# A nanobody against holo-[acyl-carrier-protein] synthase

The surface this binder covers on holo-[acyl-carrier-protein] synthase, from Leptospira interrogans serogroup Icterohaemorrhagiae serovar copenhageni, is largely helical, with strands along one edge and a loop along another. The binder is a 120-residue nanobody. Every structure and binding outcome described here comes from prediction, and none from measurement.

Target sequence: MKISVGNDIVENSRIRDLLEKHGDRFLKRVFSESEREYCSNRKDPIPHLSGRFCVKEAFIKAIEPGDHVILDMREIELFGKEFGKKELVLHGKSKELFLTKGYSGCSVSISHAENYSTAVVVLYKE

Starting nanobody: QVQLQESGGGLVQAGGSLRLSCAASGSTISGIPMGWYRQAPGKQRELVAHSVRVYLIFYADSVKGRFTISRDNAKNTVYLQMNSLKPEDTAVYYCNAEVKISIGNTEDYWGQGTQVTVSS

Predicted starting complex, target first:
Amino acid sequence: MKISVGNDIVENSRIRDLLEKHGDRFLKRVFSESEREYCSNRKDPIPHLSGRFCVKEAFIKAIEPGDHVILDMREIELFGKEFGKKELVLHGKSKELFLTKGYSGCSVSISHAENYSTAVVVLYKE
Amino acid sequence: QVQLQESGGGLVQAGGSLRLSCAASGSTISGIPMGWYRQAPGKQRELVAHSVRVYLIFYADSVKGRFTISRDNAKNTVYLQMNSLKPEDTAVYYCNAEVKISIGNTEDYWGQGTQVTVSS
Repeated sequence: MKISVGNDIVENSRIRDLLEKHGDRFLKRVFSESEREYCSNRKDPIPHLSGRFCVKEAFIKAIEPGDHVILDMREIELFGKEFGKKELVLHGKSKELFLTKGYSGCSVSISHAENYSTAVVVLYKE
Repeated sequence: QVQLQESGGGLVQAGGSLRLSCAASGSTISGIPMGWYRQAPGKQRELVAHSVRVYLIFYADSVKGRFTISRDNAKNTVYLQMNSLKPEDTAVYYCNAEVKISIGNTEDYWGQGTQVTVSS
């Protein structure tokens, strides 16, 4: 078995600043419709947006798309209920790259603190 | 303590192209959000292009499709490729870096600006 690991950490305030500066353009560029709906239903959406941003960043680091490949962050989706296991769901070119590189599965974990959010993505293949 | 130096401005005819450069010193630009702003006489400074990451970039509607921000981390430099220039693009162009100085505290660093003048 071969594995590739990516991780990311972000200050929640950086996500708040991006939302203030770009508004819906930031949300629609980075998050899927499902992710936006989920986060908007939270009392404080920032930690949830930050965590999903970290998931996308961690996946990009793990998949290593190359210098000329630009992935759509909306294709790298965190799916799951408020309570329970979250799963990484890939769409479009991100899914194609995952399969072309021969990966058979992935795992994701996220954590939140008051000021930070972090995520780890593990890709694995035979 | 980041220092930014713009270059590449000048006079160009409408429809022409220019490439602005912003050399950074005192800190690496890797992982730092970088941007280009512009200010025409009598107008407020406006965001032209914002590179949060190499793969997460925002453009003002007025320049979308004509301008491209890019960076070369090895040269610690940010670029603005400006194509199909119009007289309304005439302005002083400023490079910006959003540098984290402590937890929850980010400061904007600015270059001195470079003049771009587009004649008809």

Residues are numbered sequentially along each chain, without an antibody numbering scheme. Initially, the binder's CDR2 lies across the helices, while its CDR3 reaches the target's Glu11, Lys21 and Tyr116. Each trial makes swaps in the reference, the best design so far, and is compared with it.

## Trial 1: P33S, S102K and G104V

With P33S in CDR1 and S102K and G104V in CDR3, predicted binding stays about where it was. Binder Pro33 and Ser102 only graze the target, and their replacements make no lasting contact. Val104 trades glycine's backbone hydrogen bond to target Glu11 for packing against Ile9 and Tyr116. Binder Thr106 picks up backbone hydrogen bonds to target Glu11 and Arg14, while binder Glu98 loses its salt bridge to Lys21. Gains and losses appear to cancel, and the starting design remains the reference.

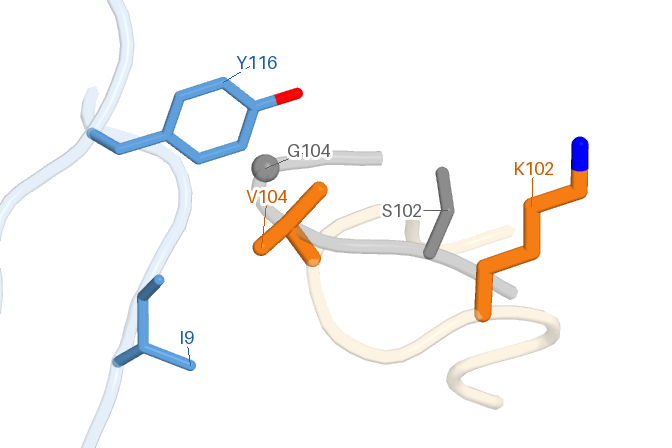
G104V and S102K near target Ile9 and Tyr116, with the old binder laid onto the new pose, old side chains in gray, new ones in orange and target residues in blue. Throughout, dashed lines are the polar contacts of just the one model drawn; the text counts only contacts that most of the models share.

## Trial 2: E98Y and S102Y

Carrying E98Y and S102Y in CDR3, the binder is expected to attach far less firmly. No reliable pose emerges, so only the old contacts offer clues. Binder Glu98 pairs with target Lys21, a charge interaction tyrosine cannot make, and Ser102 sits at the edge of target Glu11. Lost charge or added bulk could be responsible. Neither swap is kept.

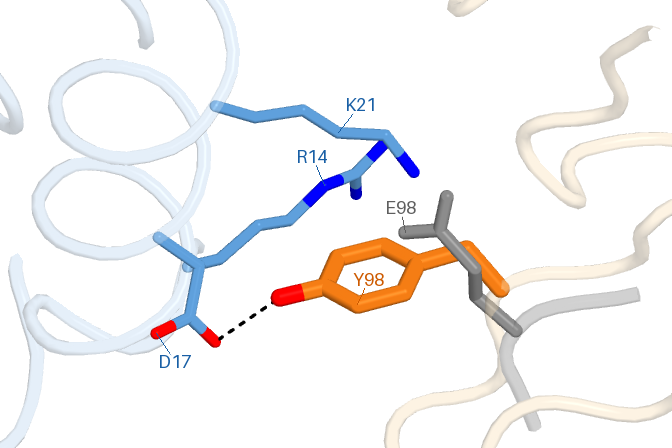
E98Y beside target Arg14, Asp17 and Lys21.

## Trial 3: P33Y and L56R

According to the model, P33Y in CDR1 with L56R in CDR2 likely diminishes binding greatly. The complex has no dependable arrangement. Binder Leu56 rests against target Val30, a nonpolar contact that would poorly suit a charged arginine, while Tyr33 puts a large ring where proline only brushes target Arg14. Either could be at fault, and the reference stands.

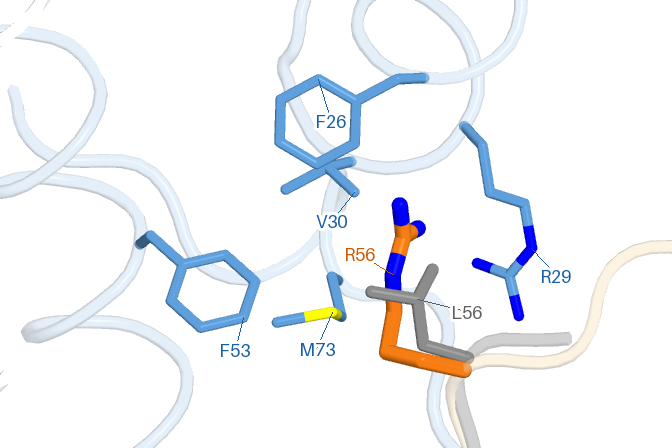
L56R near target Phe26, Arg29, Val30, Phe53 and Met73, with the variant laid onto the earlier pose.

## Trial 4: Y55Q and E98Y

When it comes to Y55Q in CDR2 with E98Y, predicted binding gets much worse. The binder finds no convincing placement. Its Tyr55 ordinarily packs against target Ile60, Ile70 and Met73 and hydrogen-bonds to Glu57. Glutamine can form hydrogen bonds but lacks the ring's broad nonpolar face. Because E98Y is also present, Tyr55's share of the loss is uncertain. Both swaps are dropped.

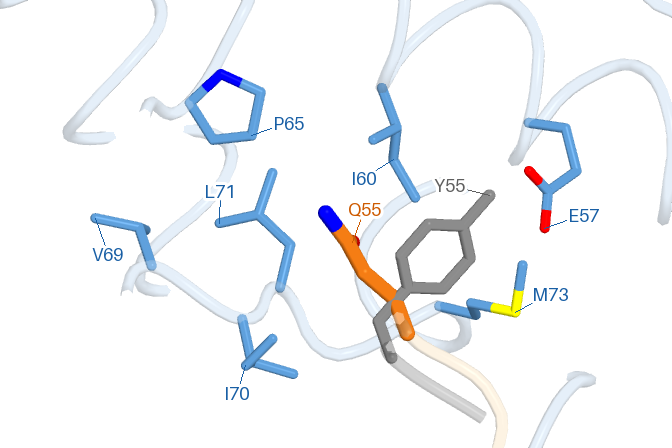
Y55Q among target Glu57, Ile60, Ile70, Leu71 and Met73.

## Trial 5: I101L and N105R

Carrying I101L and N105R in CDR3, the binder is predicted to attach more firmly. Neither original residue holds the target steadily, and nor does Leu101. Arg105, however, gains a backbone hydrogen bond to target Glu11. No salt bridge appears between them, so a better-seated loop is a likelier explanation than charge pairing. This variant becomes the reference.

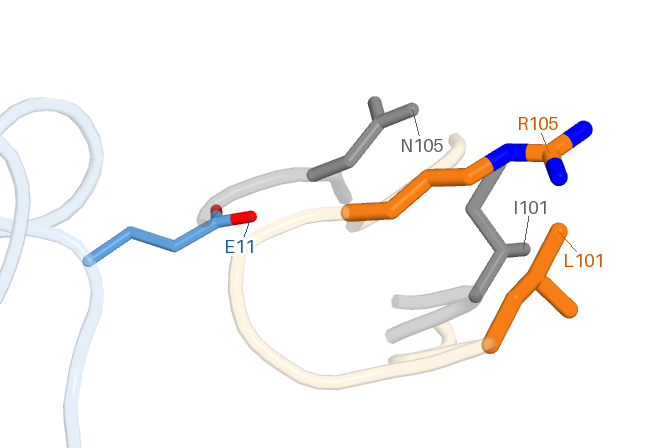
N105R and I101L near target Glu11, with the old binder laid onto the new pose.

## Trial 6: K100S, I103S and G104S

The model suggests that K100S, I103S and G104S, all in CDR3, likely diminish binding. Binder Lys100 hydrogen-bonds to the backbone of target Ile9, whereas the shorter serine has no stable partner. Ser103 and Ser104 engage target Glu11 more than their predecessors do, and binder Tyr55 regains a backbone bond to target Arg29. Against this, the backbone bonds from binder Arg105 to Glu11 and binder Ile57 to Arg29 disappear. The losses seem to dominate, and the reference is unchanged.

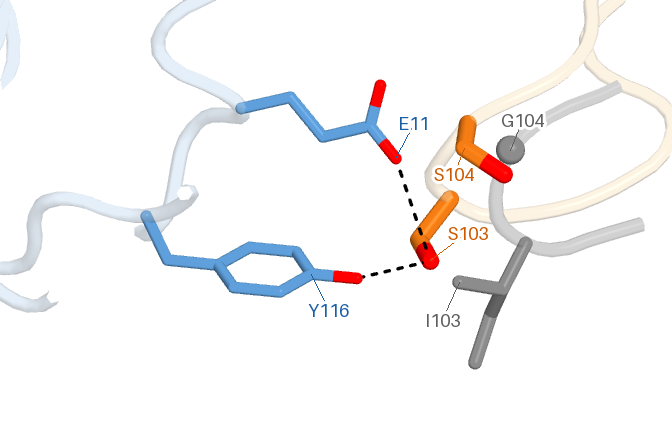
I103S and G104S near target Glu11 and Tyr116, with the old binder laid onto the new pose.

## Trial 7: Y55R and F58T

With Y55R and F58T in CDR2, computed binding falls sharply. No trustworthy pose remains after the removal of both rings. Arginine brings charge to the nonpolar patch that binder Tyr55 covers, and threonine is probably too small to span target His22, Phe26 and Arg29 as Phe58 does. The two effects cannot be separated, and neither swap is retained.

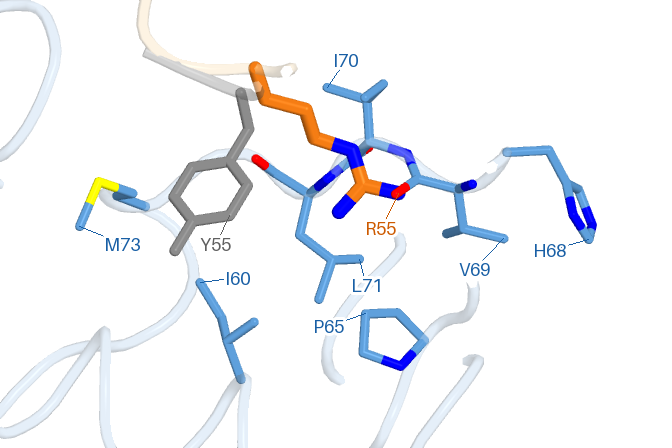
Y55R near target Ile60, Ile70, Leu71 and Met73, with the variant laid onto the earlier pose.

## Trial 8: R53I and Y59E

Carrying R53I and Y59E in CDR2, the binder is expected to attach with about equal firmness. Ile53 gives up arginine's salt bridge to target Glu57 and only skims that residue and target Phe53. Glu59 preserves tyrosine's backbone hydrogen bond to target Arg25. Elsewhere, some contacts with target Arg25 and Arg29 go, while binder Lys100 forms a salt bridge to Glu11 and framework Leu47 meets Lys21. The Glu57 bridge thus looks dispensable when other contacts compensate. The reference stays.

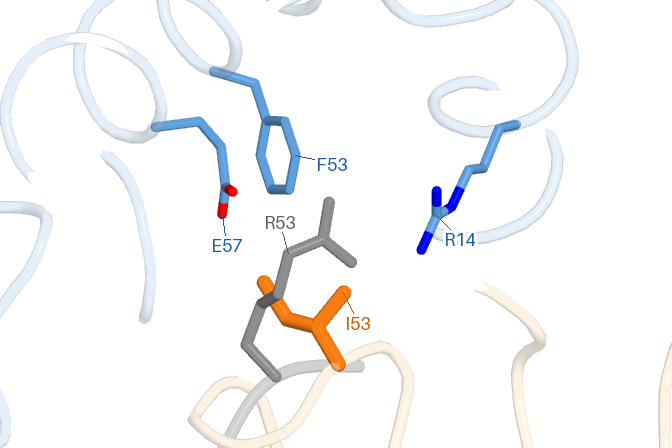
R53I beside target Arg14, Phe53 and Glu57.

## Trial 9: E98Y and K100N

From what the model says, E98Y with K100N likely weakens binding severely. The binder again has no well-defined position. In the current reference, Glu98 forms its salt bridge with target Arg14, and Lys100 reaches the backbone of target Ile9. E98Y has now accompanied a large predicted loss with three different partners, which suggests that this basic region prefers the acid, though the swap is never tested alone. The pair is discarded.

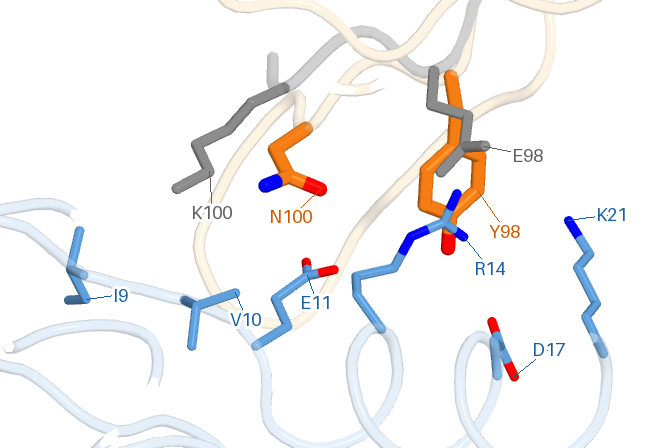
E98Y and K100N near target Ile9, Glu11, Arg14 and Lys21, with the variant laid onto the earlier pose.

## Trial 10: I57G and R105K

As for I57G in CDR2 with R105K in CDR3, predicted binding gets far worse. No credible pose is found. Binder Ile57 and Arg105 make backbone hydrogen bonds to target Arg29 and Glu11, respectively, which their replacements could in principle keep. The contacts therefore do not explain the result, although glycine may loosen CDR2. The reference is retained.

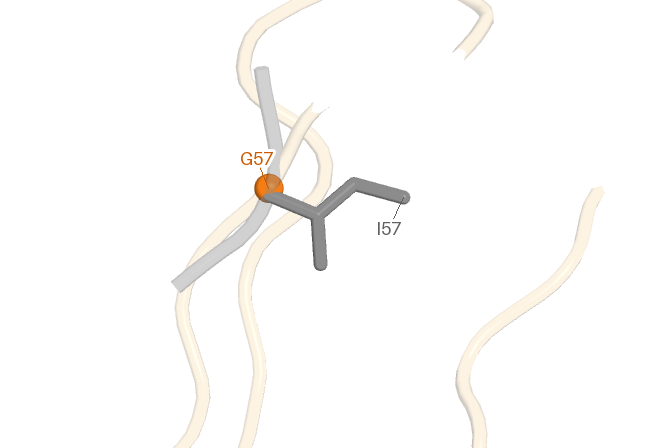
I57G, with the variant laid onto the earlier pose and no target residue close enough to be drawn.

## Trial 11: V52I, I103S and G104S

Carrying V52I in CDR2 with I103S and G104S, the binder should attach more firmly, by the model's estimate. Ile52 keeps valine's contact with target Leu18 and offers a little more nonpolar surface. Where Ile103 makes only glancing contact, Ser103 hydrogen-bonds to target Ser13 and Asn115 and packs against Tyr116. Ser104 remains peripheral. Binder Pro33 and Glu98 gain contacts with target Arg14, though Arg105 releases Glu11.

The same two serines appear in trial 6, so their effect seems to depend on the accompanying swap. This variant is the new reference.

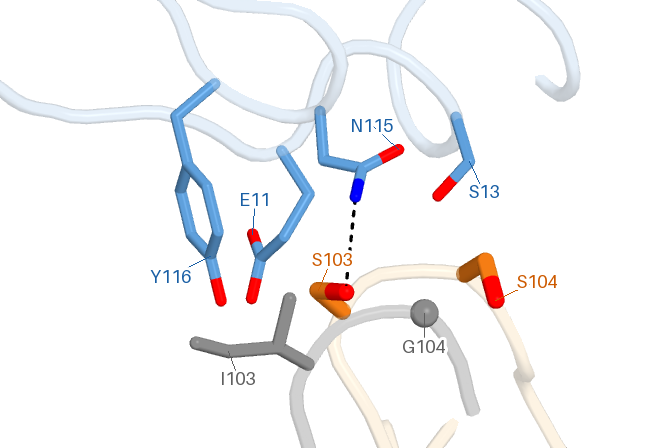
I103S and G104S near target Glu11, Ser13, Asn115 and Tyr116, with the old binder laid onto the new pose.

## Trial 12: R53N and F58M

In the model, R53N with F58M likely reduces binding. Asn53 replaces the salt bridge to target Glu57 with a hydrogen bond. Met58 still meets target His22, Arg25 and Arg29 but loses Phe26, suggesting that a flexible chain fills this site less well than a ring. Binder Leu56 takes up contact with Phe26, but Tyr55 loses its bond to Glu57 and its packing against Met73. Neither swap is adopted.

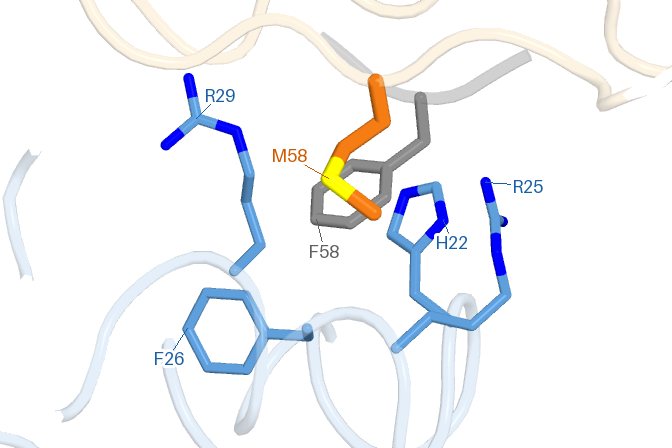
F58M among target His22, Arg25, Phe26 and Arg29.

## Trial 13: I52T, R53L and Y55W

When it comes to I52T, R53L and Y55W, all in CDR2, modelled binding gets much worse. The binder shifts on the target. Thr52 still meets target Leu18, but Leu53 exchanges the Glu57 salt bridge for packing against target Phe53. Trp55 only grazes Glu57 and loses tyrosine's contacts with target Ile60, Ile70 and Met73, perhaps because the larger ring does not fit. Binder Glu98 and Ser103 also lose hydrogen bonds. The reference holds.

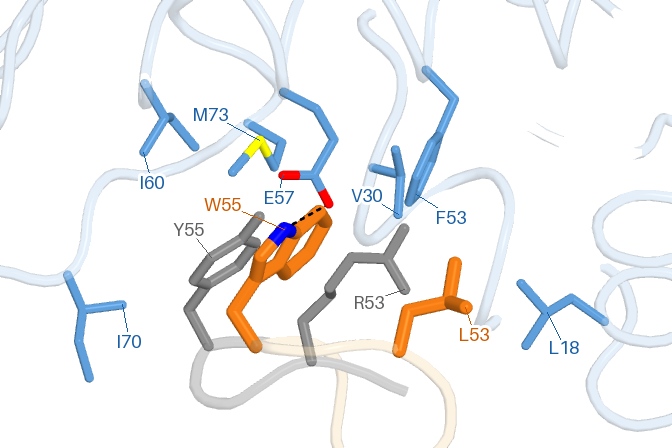
Y55W and R53L near target Phe53, Glu57, Ile60, Ile70 and Met73.

## Trial 14: G31N and V99T

Carrying G31N in CDR1 and V99T in CDR3, the binder is predicted to attach less firmly. Position 31 has no steady contact before or after, and Thr99 loses valine's faint touch on target Arg14. Farther away, binder Arg53 packs less against target Glu57, and Ser103 loses its hydrogen bond to Asn115. The local contacts explain little, so the effect may be indirect. The variant is set aside.

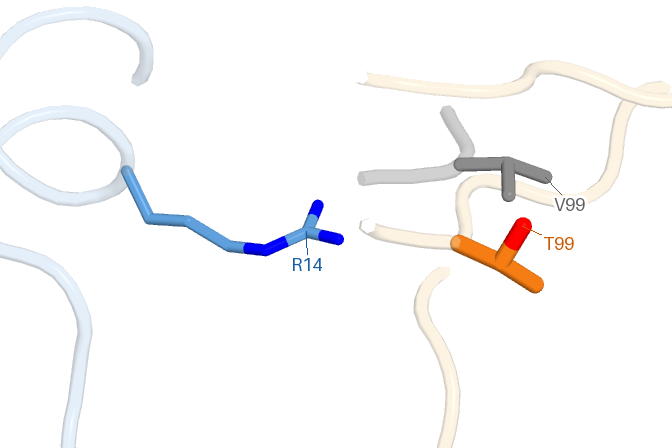
V99T beside target Arg14.

## Trial 15: R53H and Y59W

The model indicates that R53H with Y59W likely diminishes binding. His53 packs against and hydrogen-bonds to target Glu57 but forms no salt bridge, while Trp59 keeps the backbone bond to target Arg25. As in trial 12, binder Tyr55 loses its bond to Glu57 and its contact with Met73. A shorter polar residue at 53 may compete with Tyr55 for the glutamate. The reference is unchanged.

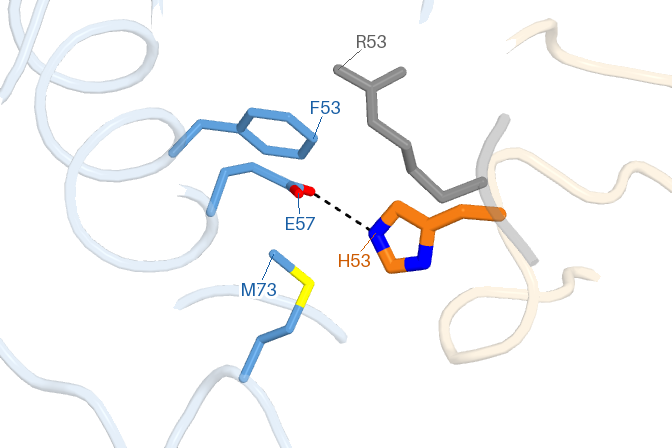
R53H near target Phe53, Glu57 and Met73.

## Trial 16: V99T and K100S

With V99T and K100S in CDR3, predicted binding gets far better. Thr99 turns valine's faint contact with target Arg14 into backbone and side-chain hydrogen bonds. Ser100 gives up lysine's contacts with target Glu11 and Ser13 and makes a backbone bond to Arg14. Binder Glu98 forms a salt bridge with that arginine, and Leu101 pairs backbone to backbone with target Glu11. A few packing contacts are lost, including binder Tyr55 against target Ile70.

Each swap appeared earlier in a variant predicted to be weaker. Here, removing the long, positive lysine may let the loop close around Arg14, bringing threonine's hydroxyl within reach. The pair enters the reference.

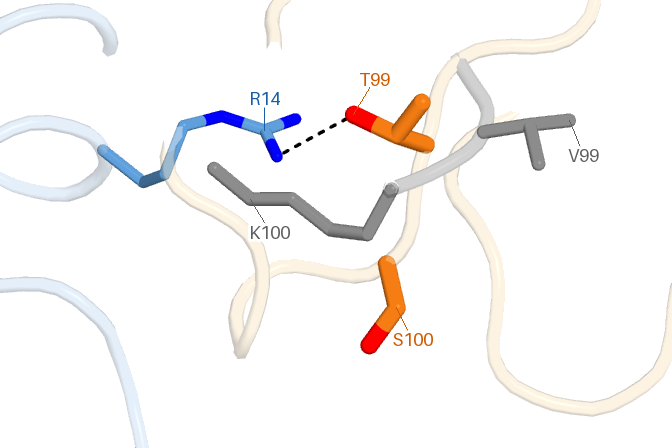
K100S and V99T beside target Arg14, with the old binder laid onto the new pose.

## Trial 17: V54S, F58Y and S104V

Carrying V54S and F58Y in CDR2 and S104V in CDR3, the binder is expected to attach far less firmly. The model cannot place it reliably. Binder Val54 only brushes target Ile70, and Ser104 lies against target Glu11. Tyr58 adds a hydroxyl to a ring surrounded by target His22, Arg25, Phe26 and Arg29, where space may be tight. Valine at 104 was tolerated in trial 1, but in a different loop sequence, so the cause stays open. These swaps are not kept.

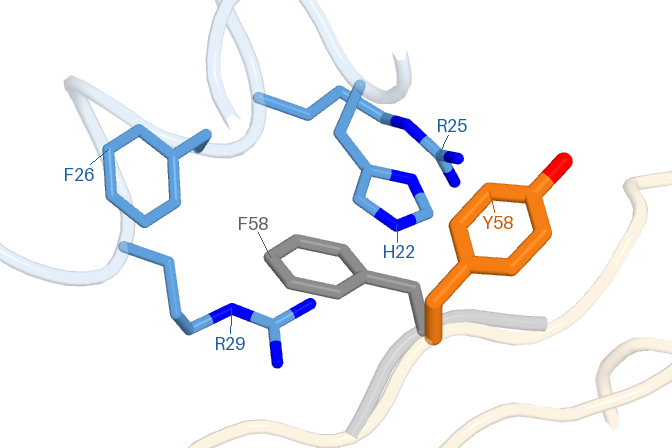
F58Y among target His22, Arg25, Phe26 and Arg29, with the variant laid onto the earlier pose.

## The final design and what the target wants

The best design comes from trial 16 and carries V52I, V99T, K100S, I101L, I103S, G104S and N105R. It has a confidently modelled interface and is predicted to bind far better than the starting nanobody.

Final nanobody: QVQLQESGGGLVQAGGSLRLSCAASGSTISGIPMGWYRQAPGKQRELVAHSIRVYLIFYADSVKGRFTISRDNAKNTVYLQMNSLKPEDTAVYYCNAETSLSSSRTEDYWGQGTQVTVSS

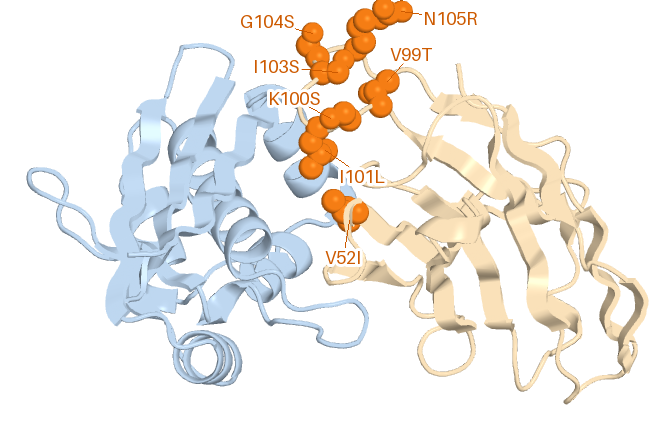
The final complex, with the target in pale blue, the binder in pale orange and the side chains that differ from the start as orange spheres.

On the helices, the predictions favor a nonpolar and aromatic CDR2: Ile52 against target Leu18, Leu56 against Val30 and Phe53, Phe58 against His22 and Phe26, and Tyr55 covering Ile60 and Met73 while bonding to Glu57. Binder Arg53 also suits Glu57, although a variant with isoleucine there holds level. Binder positions 57 and 59 contribute through backbone bonds, and the untested Tyr37 and His50 hydrogen-bond to target Lys21 and His22.

Around target Arg14, the predictions favor an acid at binder position 98 and small hydroxyl-bearing residues at 99, 100 and 103, with the Leu101 backbone paired to target Glu11. They disfavor variants that replace Tyr55, Phe58 or Glu98, put a charge at 56 or glycine at 57, or place a shorter polar residue at 53. Because every trial combines swaps, these are preferences for combinations, and the CDR3 swaps in particular are best judged alongside their neighbours.